Designing a minibinder against a Brevundimonas VapC toxin

A phenylalanine, set just after a proline at the start of a helix, is the only aromatic residue at the site considered here. Around it lie valines, alanines and other aliphatic residues, along with a few polar and charged ones. The target is a VapC family toxin from a type II toxin-antitoxin system of Brevundimonas, and the binder is a helical protein of 64 residues. Every structure and outcome here is computed, and nothing has been measured.

Target sequence: MRYLLDTNVAIWLIAKPERLSGLTLERLGDTSNDLVVSAVSVVEVAIKRSLGKLDINERFIEELQAQDCRFLSVNVRHAWQVSSLPWIHRDPFDRLIVAQAQIEGATLVTSDRTLIDYDVQVLLV

Starting design: MSEEYNKLTEKEKEFFAFFLSLSLENEENKDIDEVSPEKFEEYFEALLPIFIEMIKFLKEEAEQ

On the binder's second helix, F15, F18, F19 and L22 cover the target helix from A39 to S50, and binder S23 hydrogen-bonds to the backbone of target V74. The binder's third helix runs from target V76 to P92 and F93, the phenylalanine above, which meets binder M54, F57 and L58. A script chooses the edits, and each mutant is built on and compared with the best design so far.

The first mutant, F15L with E42Y, M54R and E61D, is predicted to bind far worse than the starting design. It has no reliable placement on the target, so its new contacts are unknown. Binder M54 originally lies against target P92 and F93, and a charged arginine there is a plausible liability, though no edit is isolated.

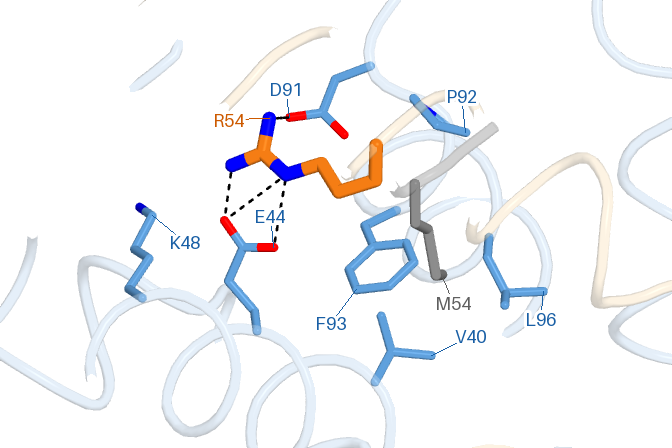
Binder edit M54R near target P92, F93 and L96, with the old side chain gray, the new one orange and target residues blue. Here and below, any dashes link polar atoms that lie close in one sampled model; the discussion ignores those that don't recur across predictions.

L22Y with E27Y also underperforms badly in silico. Binder L22 normally rests on target A39 and V42, while binder E27 has no steady partner. Tyrosine may be too bulky for the leucine's place, but the modelled complex is too uncertain to show it.

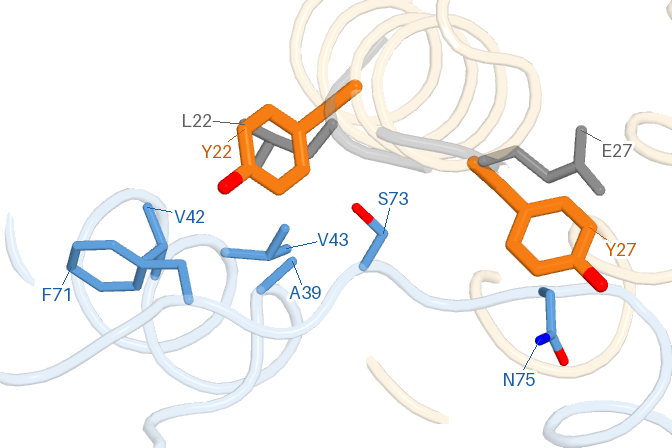
Binder edits L22Y and E27Y with target A39, V42, S73 and N75.

With F15K and F19H, the modelled interaction gets much weaker, and no dependable binding mode emerges. In the starting design, binder F15 covers target A46, I47 and S50, and binder F19 bridges target V43 and V74. Polar replacements probably suit this largely nonpolar surface poorly.

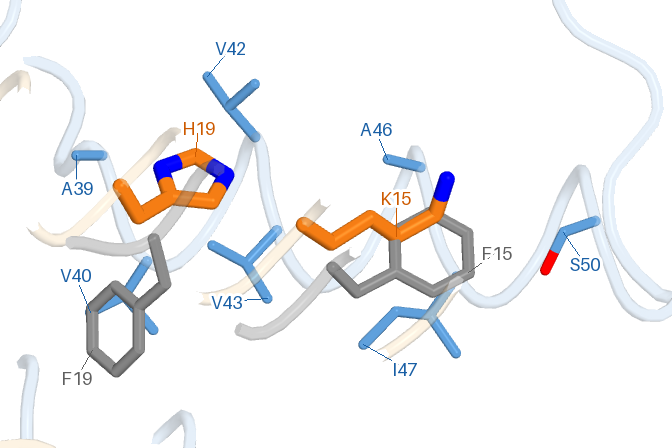
Binder edits F19H and F15K with target V43, A46, I47 and S50.

The mutant combining S23L, F51M and A62M is predicted to bind far worse and cannot be placed with confidence. Binder F51 and A62 only graze the target beforehand. Suspicion therefore falls on S23L, since a leucine side chain cannot hydrogen-bond to the backbone of target V74.

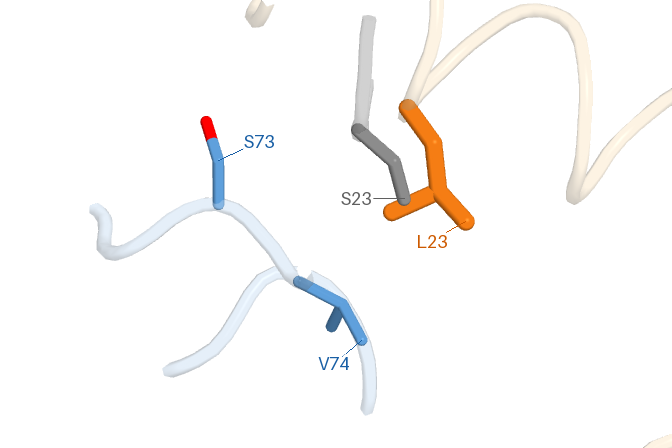
Binder edit S23L with target S73 and V74.

Together, L22V, N26A, L47A and E53F weaken the modelled interaction sharply and leave its geometry unresolved. Valine may fall short of target A39 and V42, and alanine at binder position 47 may loosen the helical bundle. Binder E53, beside target P92, also changes character, so the cause stays open.

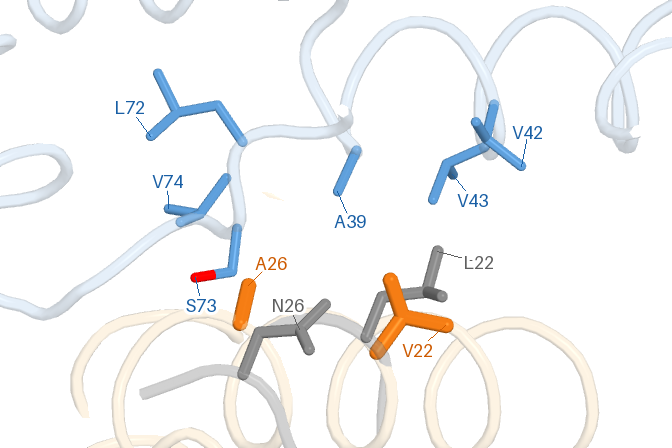
Binder edits L22V and N26A, with the mutant laid onto the earlier design's pose, near target A39, V42 and S73.

The mutant with Y5E, F15I, S23N and F57Y underperforms in silico. Binder I15 keeps target A46 and I47 but loses S50. Binder N23 retains the bond to target V74 and adds a backbone hydrogen bond with S73, while binder Y57 keeps the phenylalanine's partners and E5 stays off the interface. Elsewhere, binder Y43 and A46 leave target V76, a loss that may outweigh the gains.

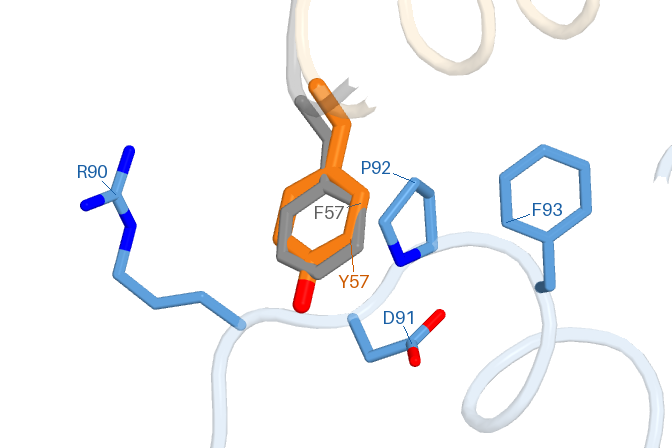
Binder edit F57Y with target R90, D91, P92 and F93.

F15A with I50L is predicted to bind much worse, and the binder finds no settled position. Alanine removes most of the side chain covering target A46 and I47. That seems a likelier cause than the conservative exchange beside target A79, though this mutant does not separate them.

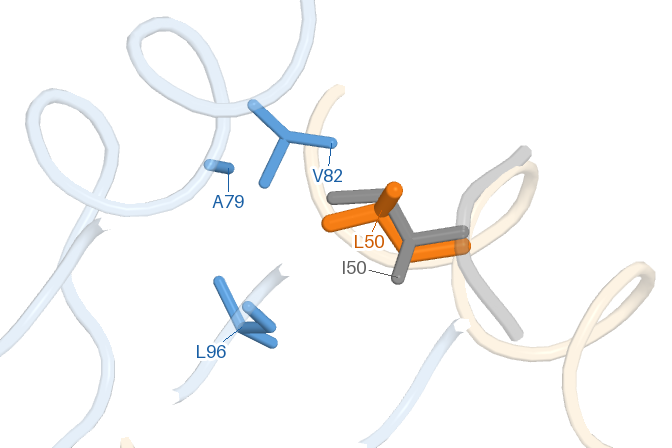
Binder edit I50L with target A79, V82 and L96.

For L22F with A46I, the modelled interaction is far weaker. Binder F22 keeps target A39 but trades V42 for F71 and S73, while binder I46 stays on target V76. Despite some new contacts, binder S23 loses its packing against target V74 and binder E53 leaves target P92. The larger side chains may be shifting both helices.

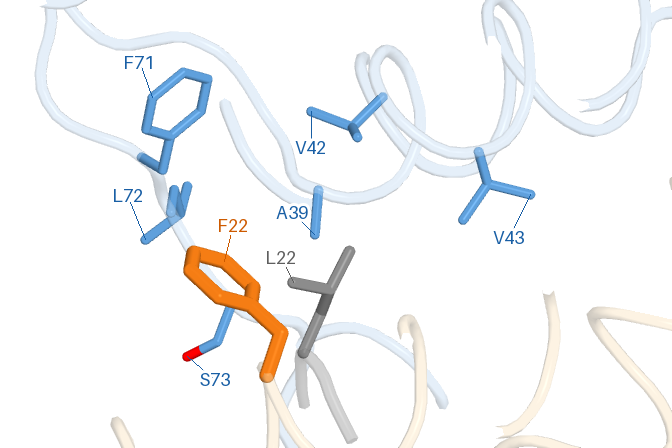
Binder edit L22F with target A39, V42, F71 and S73.

The combination of E27S, I50T and L58I underperforms by a wide margin in silico, with no trustworthy complex. Threonine brings a hydroxyl to the nonpolar contact with target A79. Isoleucine, branched close to the backbone, may also fit awkwardly where binder L58 meets target I47, K48 and F93.

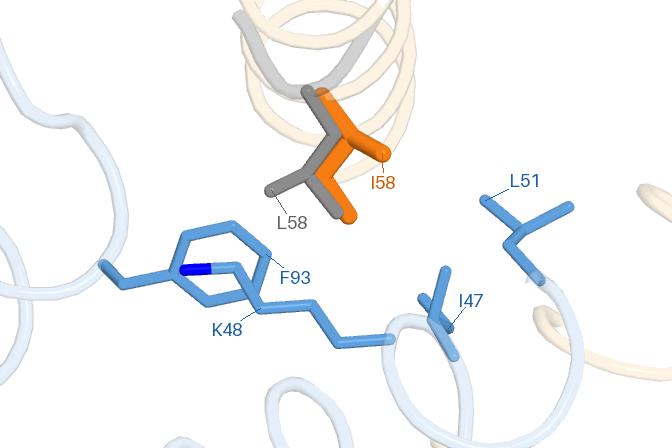
Binder edit L58I with target I47, K48, L51 and F93.

With F19A, E27K, A46V and L58R, predicted binding is again far worse. Only the old contacts offer clues, as the new arrangement is uncertain. F19A removes the ring spanning target V43 and V74, and L58R would put a positive charge near target K48, so either could be costly.

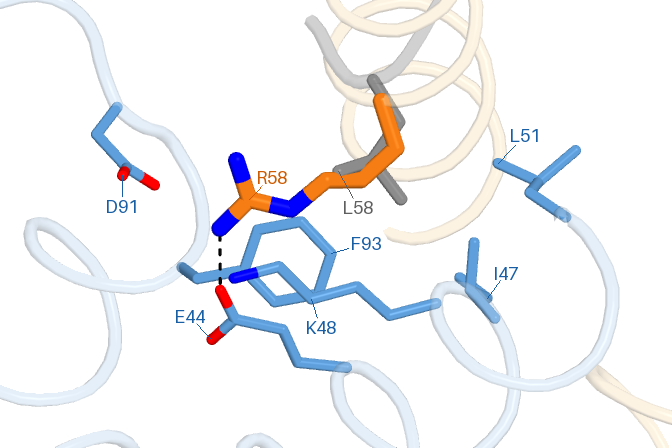
Binder edit L58R with target E44, I47, K48 and F93.

F15W, E53A and F57D make the modelled interaction much weaker, leaving no credible fit. Aspartate replaces a ring lying on target D91, P92 and F93, and may be repelled by D91. Tryptophan could also crowd target A46 and I47.

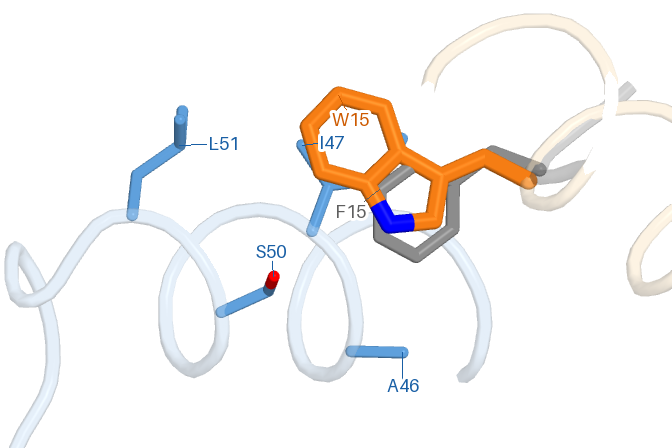
Binder edit F15W with target A46, I47, S50 and L51.

The mutant carrying F15Y, M54S and E60W underperforms heavily in silico and has no well-defined bound position. Serine is probably too short and polar to replace methionine against target P92 and F93. Tryptophan, meanwhile, cannot keep the salt bridge from binder E60 to target R90.

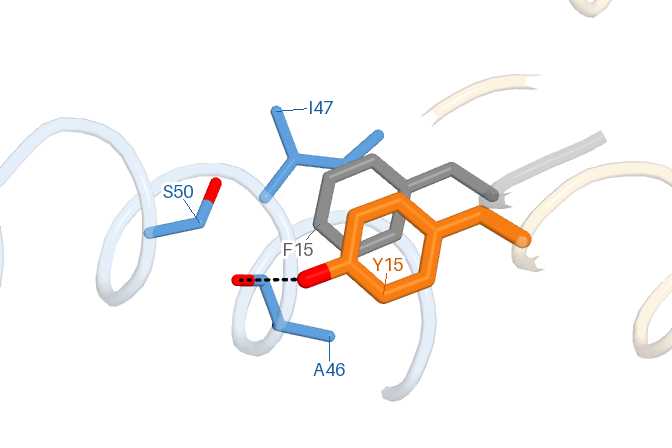
Binder edit F15Y with target A46, I47 and S50.

With N26G, D33K and L58A, the binder is predicted to bind better than the starting design. Binder A58 only brushes target I47, L51 and F93, but its neighbors engage: binder M54 reaches target L96, binder I55 meets target I47, and binder E61 forms a salt bridge with target K48. The smaller residue may let the third helix settle closer. Binder G26 and K33 make little or no contact, though they could act through the fold. All three edits carry forward.

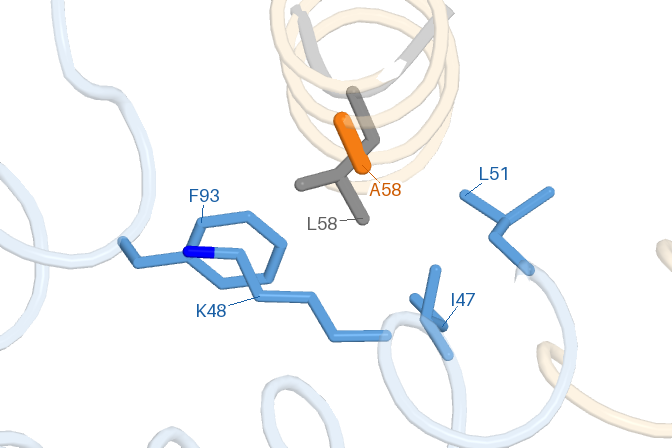
Binder edit L58A with target I47, K48, L51 and F93.

Adding F15L, I50L, E53D and F57W gives a mutant that outperforms the best design so far in silico. Binder L50 extends from target A79 to V82 and L96. Binder W57 covers the same target stretch as its predecessor, now R90 to F93, with a broader ring, and binder D53 stays on target P92. Binder L15 holds target A46 and I47 but releases S50, while binder F18, F51 and K59 gain target A46, I47 and L51, respectively. Fuller nonpolar packing is a reasonable explanation, and all four edits are kept. The earlier poor results with F15L and I50L probably reflect their companion edits or the different background.

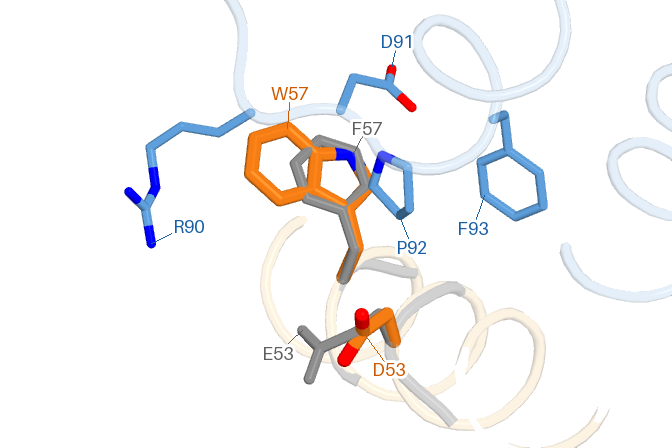
Binder edits F57W and E53D with target R90, D91, P92 and F93.

With S23N and N29G, the modelled interaction gets stronger. Binder N23 preserves the hydrogen bond to the backbone of target V74 and lies against S73 and V74. Binder E27 now hydrogen-bonds to target S73 and touches N75. Binder G29, in a loop, has no steady contact but may help this segment adjust. Both edits are retained, although S23N also appears in an earlier underperforming mutant and cannot take sole credit.

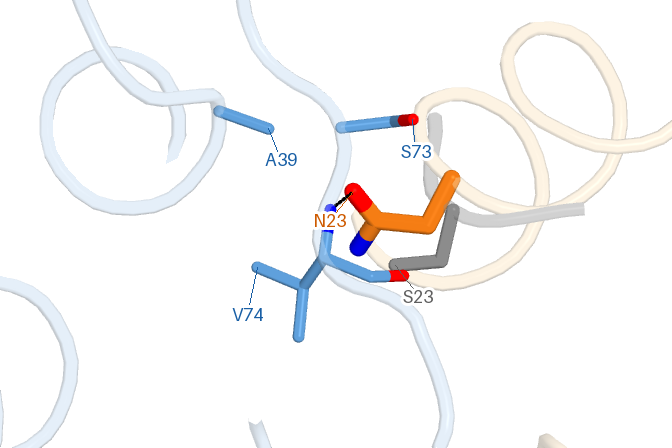
Binder edit S23N with target A39, S73 and V74.

N23F with L50R is predicted to bind far worse than the best design so far, and its placement is unreliable. Phenylalanine cannot supply the side-chain hydrogen bond to target V74, and arginine would bring charge among target A79, V82 and L96. Either could account for the drop.

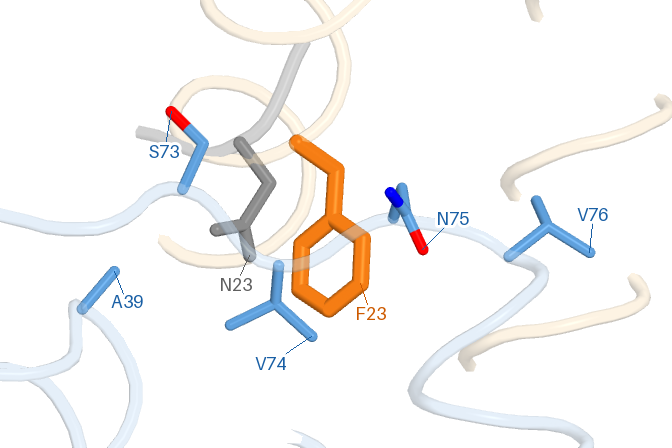
Binder edit N23F with target S73, V74 and N75.

Under F19L, G26P and F51W, the modelled interaction weakens greatly and no convincing complex forms. Leucine offers less surface to target V43 and V74, proline may distort the binder's second helix, and tryptophan may crowd target I47. These possibilities cannot be told apart.

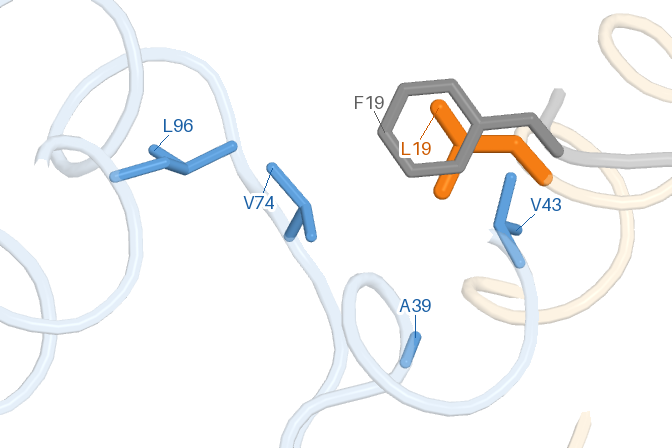
Binder edit F19L with target A39, V43, V74 and L96.

W57A with A62W underperforms in silico. Binder A57 keeps only target P92, giving up R90, D91 and F93, which suggests that the ring's coverage matters. However, binder W62 also loses the backbone hydrogen bond with target K53 while staying against it. Farther away, binder N23 slips off target S73 and binder L50 off target V82.

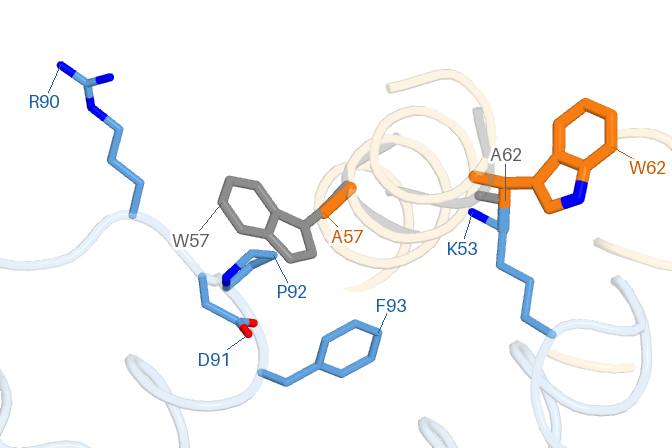
Binder edits W57A and A62W with target K53, R90, D91, P92 and F93.

The pair F18L and W57Y is predicted to bind worse. Binder L18 loses target V42 and scarcely reaches A46, while binder Y57 loses target F93. Binder F51 gains target V43, but binder L50 again leaves target V82. Both replacements seem to cover too little surface, and neither is kept.

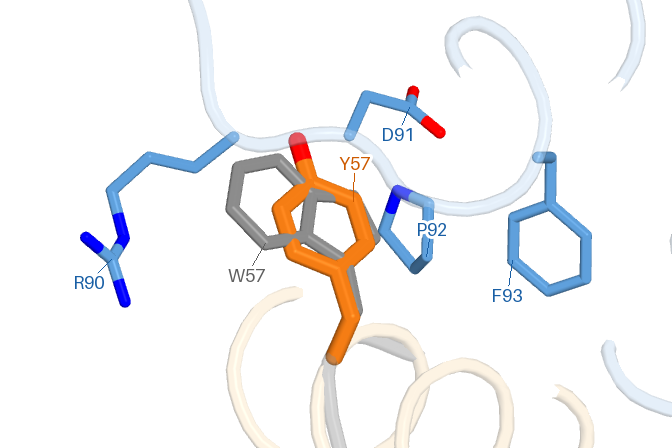
Binder edit W57Y with target R90, D91, P92 and F93.

The best design overall is the one reached with S23N and N29G, which also carries F15L, N26G, D33K, I50L, E53D, F57W and L58A. It is predicted to bind far better than the starting design, and its interface is modelled with confidence.

Final design: MSEEYNKLTEKEKELFAFFLSLNLEGEEGKDIKEVSPEKFEEYFEALLPLFIDMIKWAKEEAEQ

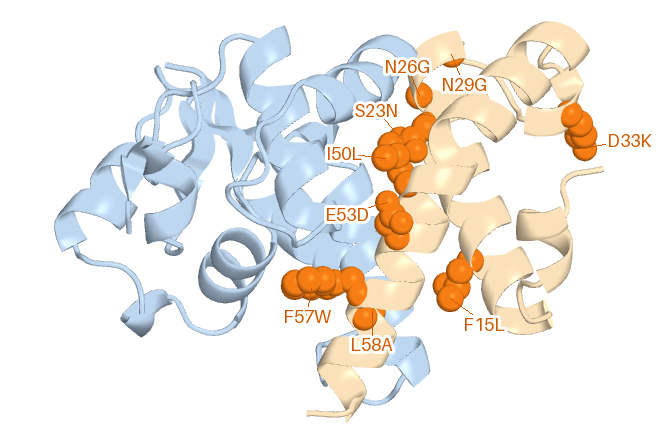
The whole final complex, with the target pale blue, the binder pale orange and side chains that differ from the start as orange spheres.

The predictions favor two binder helices with a closely fitted nonpolar face, though every mutant combines edits and each preference is an inference. Along target A39 to I47, they favor leucine or phenylalanine at binder position 15, phenylalanines at 18 and 19, and leucine at 22. Binder position 23 suits a small polar side chain that can bond to the backbone of target V74, with asparagine in the best design.

On the third helix, the predictions favor binder L50 against target A79, V82 and L96, binder M54 against target P92, F93 and L96, and a broad ring such as binder W57 across target R90 to F93. A small residue at binder position 58 goes with better packing nearby and a salt bridge from binder E61 to target K48. They disfavor charged or strongly polar side chains at binder positions 15, 19, 50 and 54, aromatic rings at 22, bulky nonpolar residues at 23, and loss of the rings at 18, 19 or 57.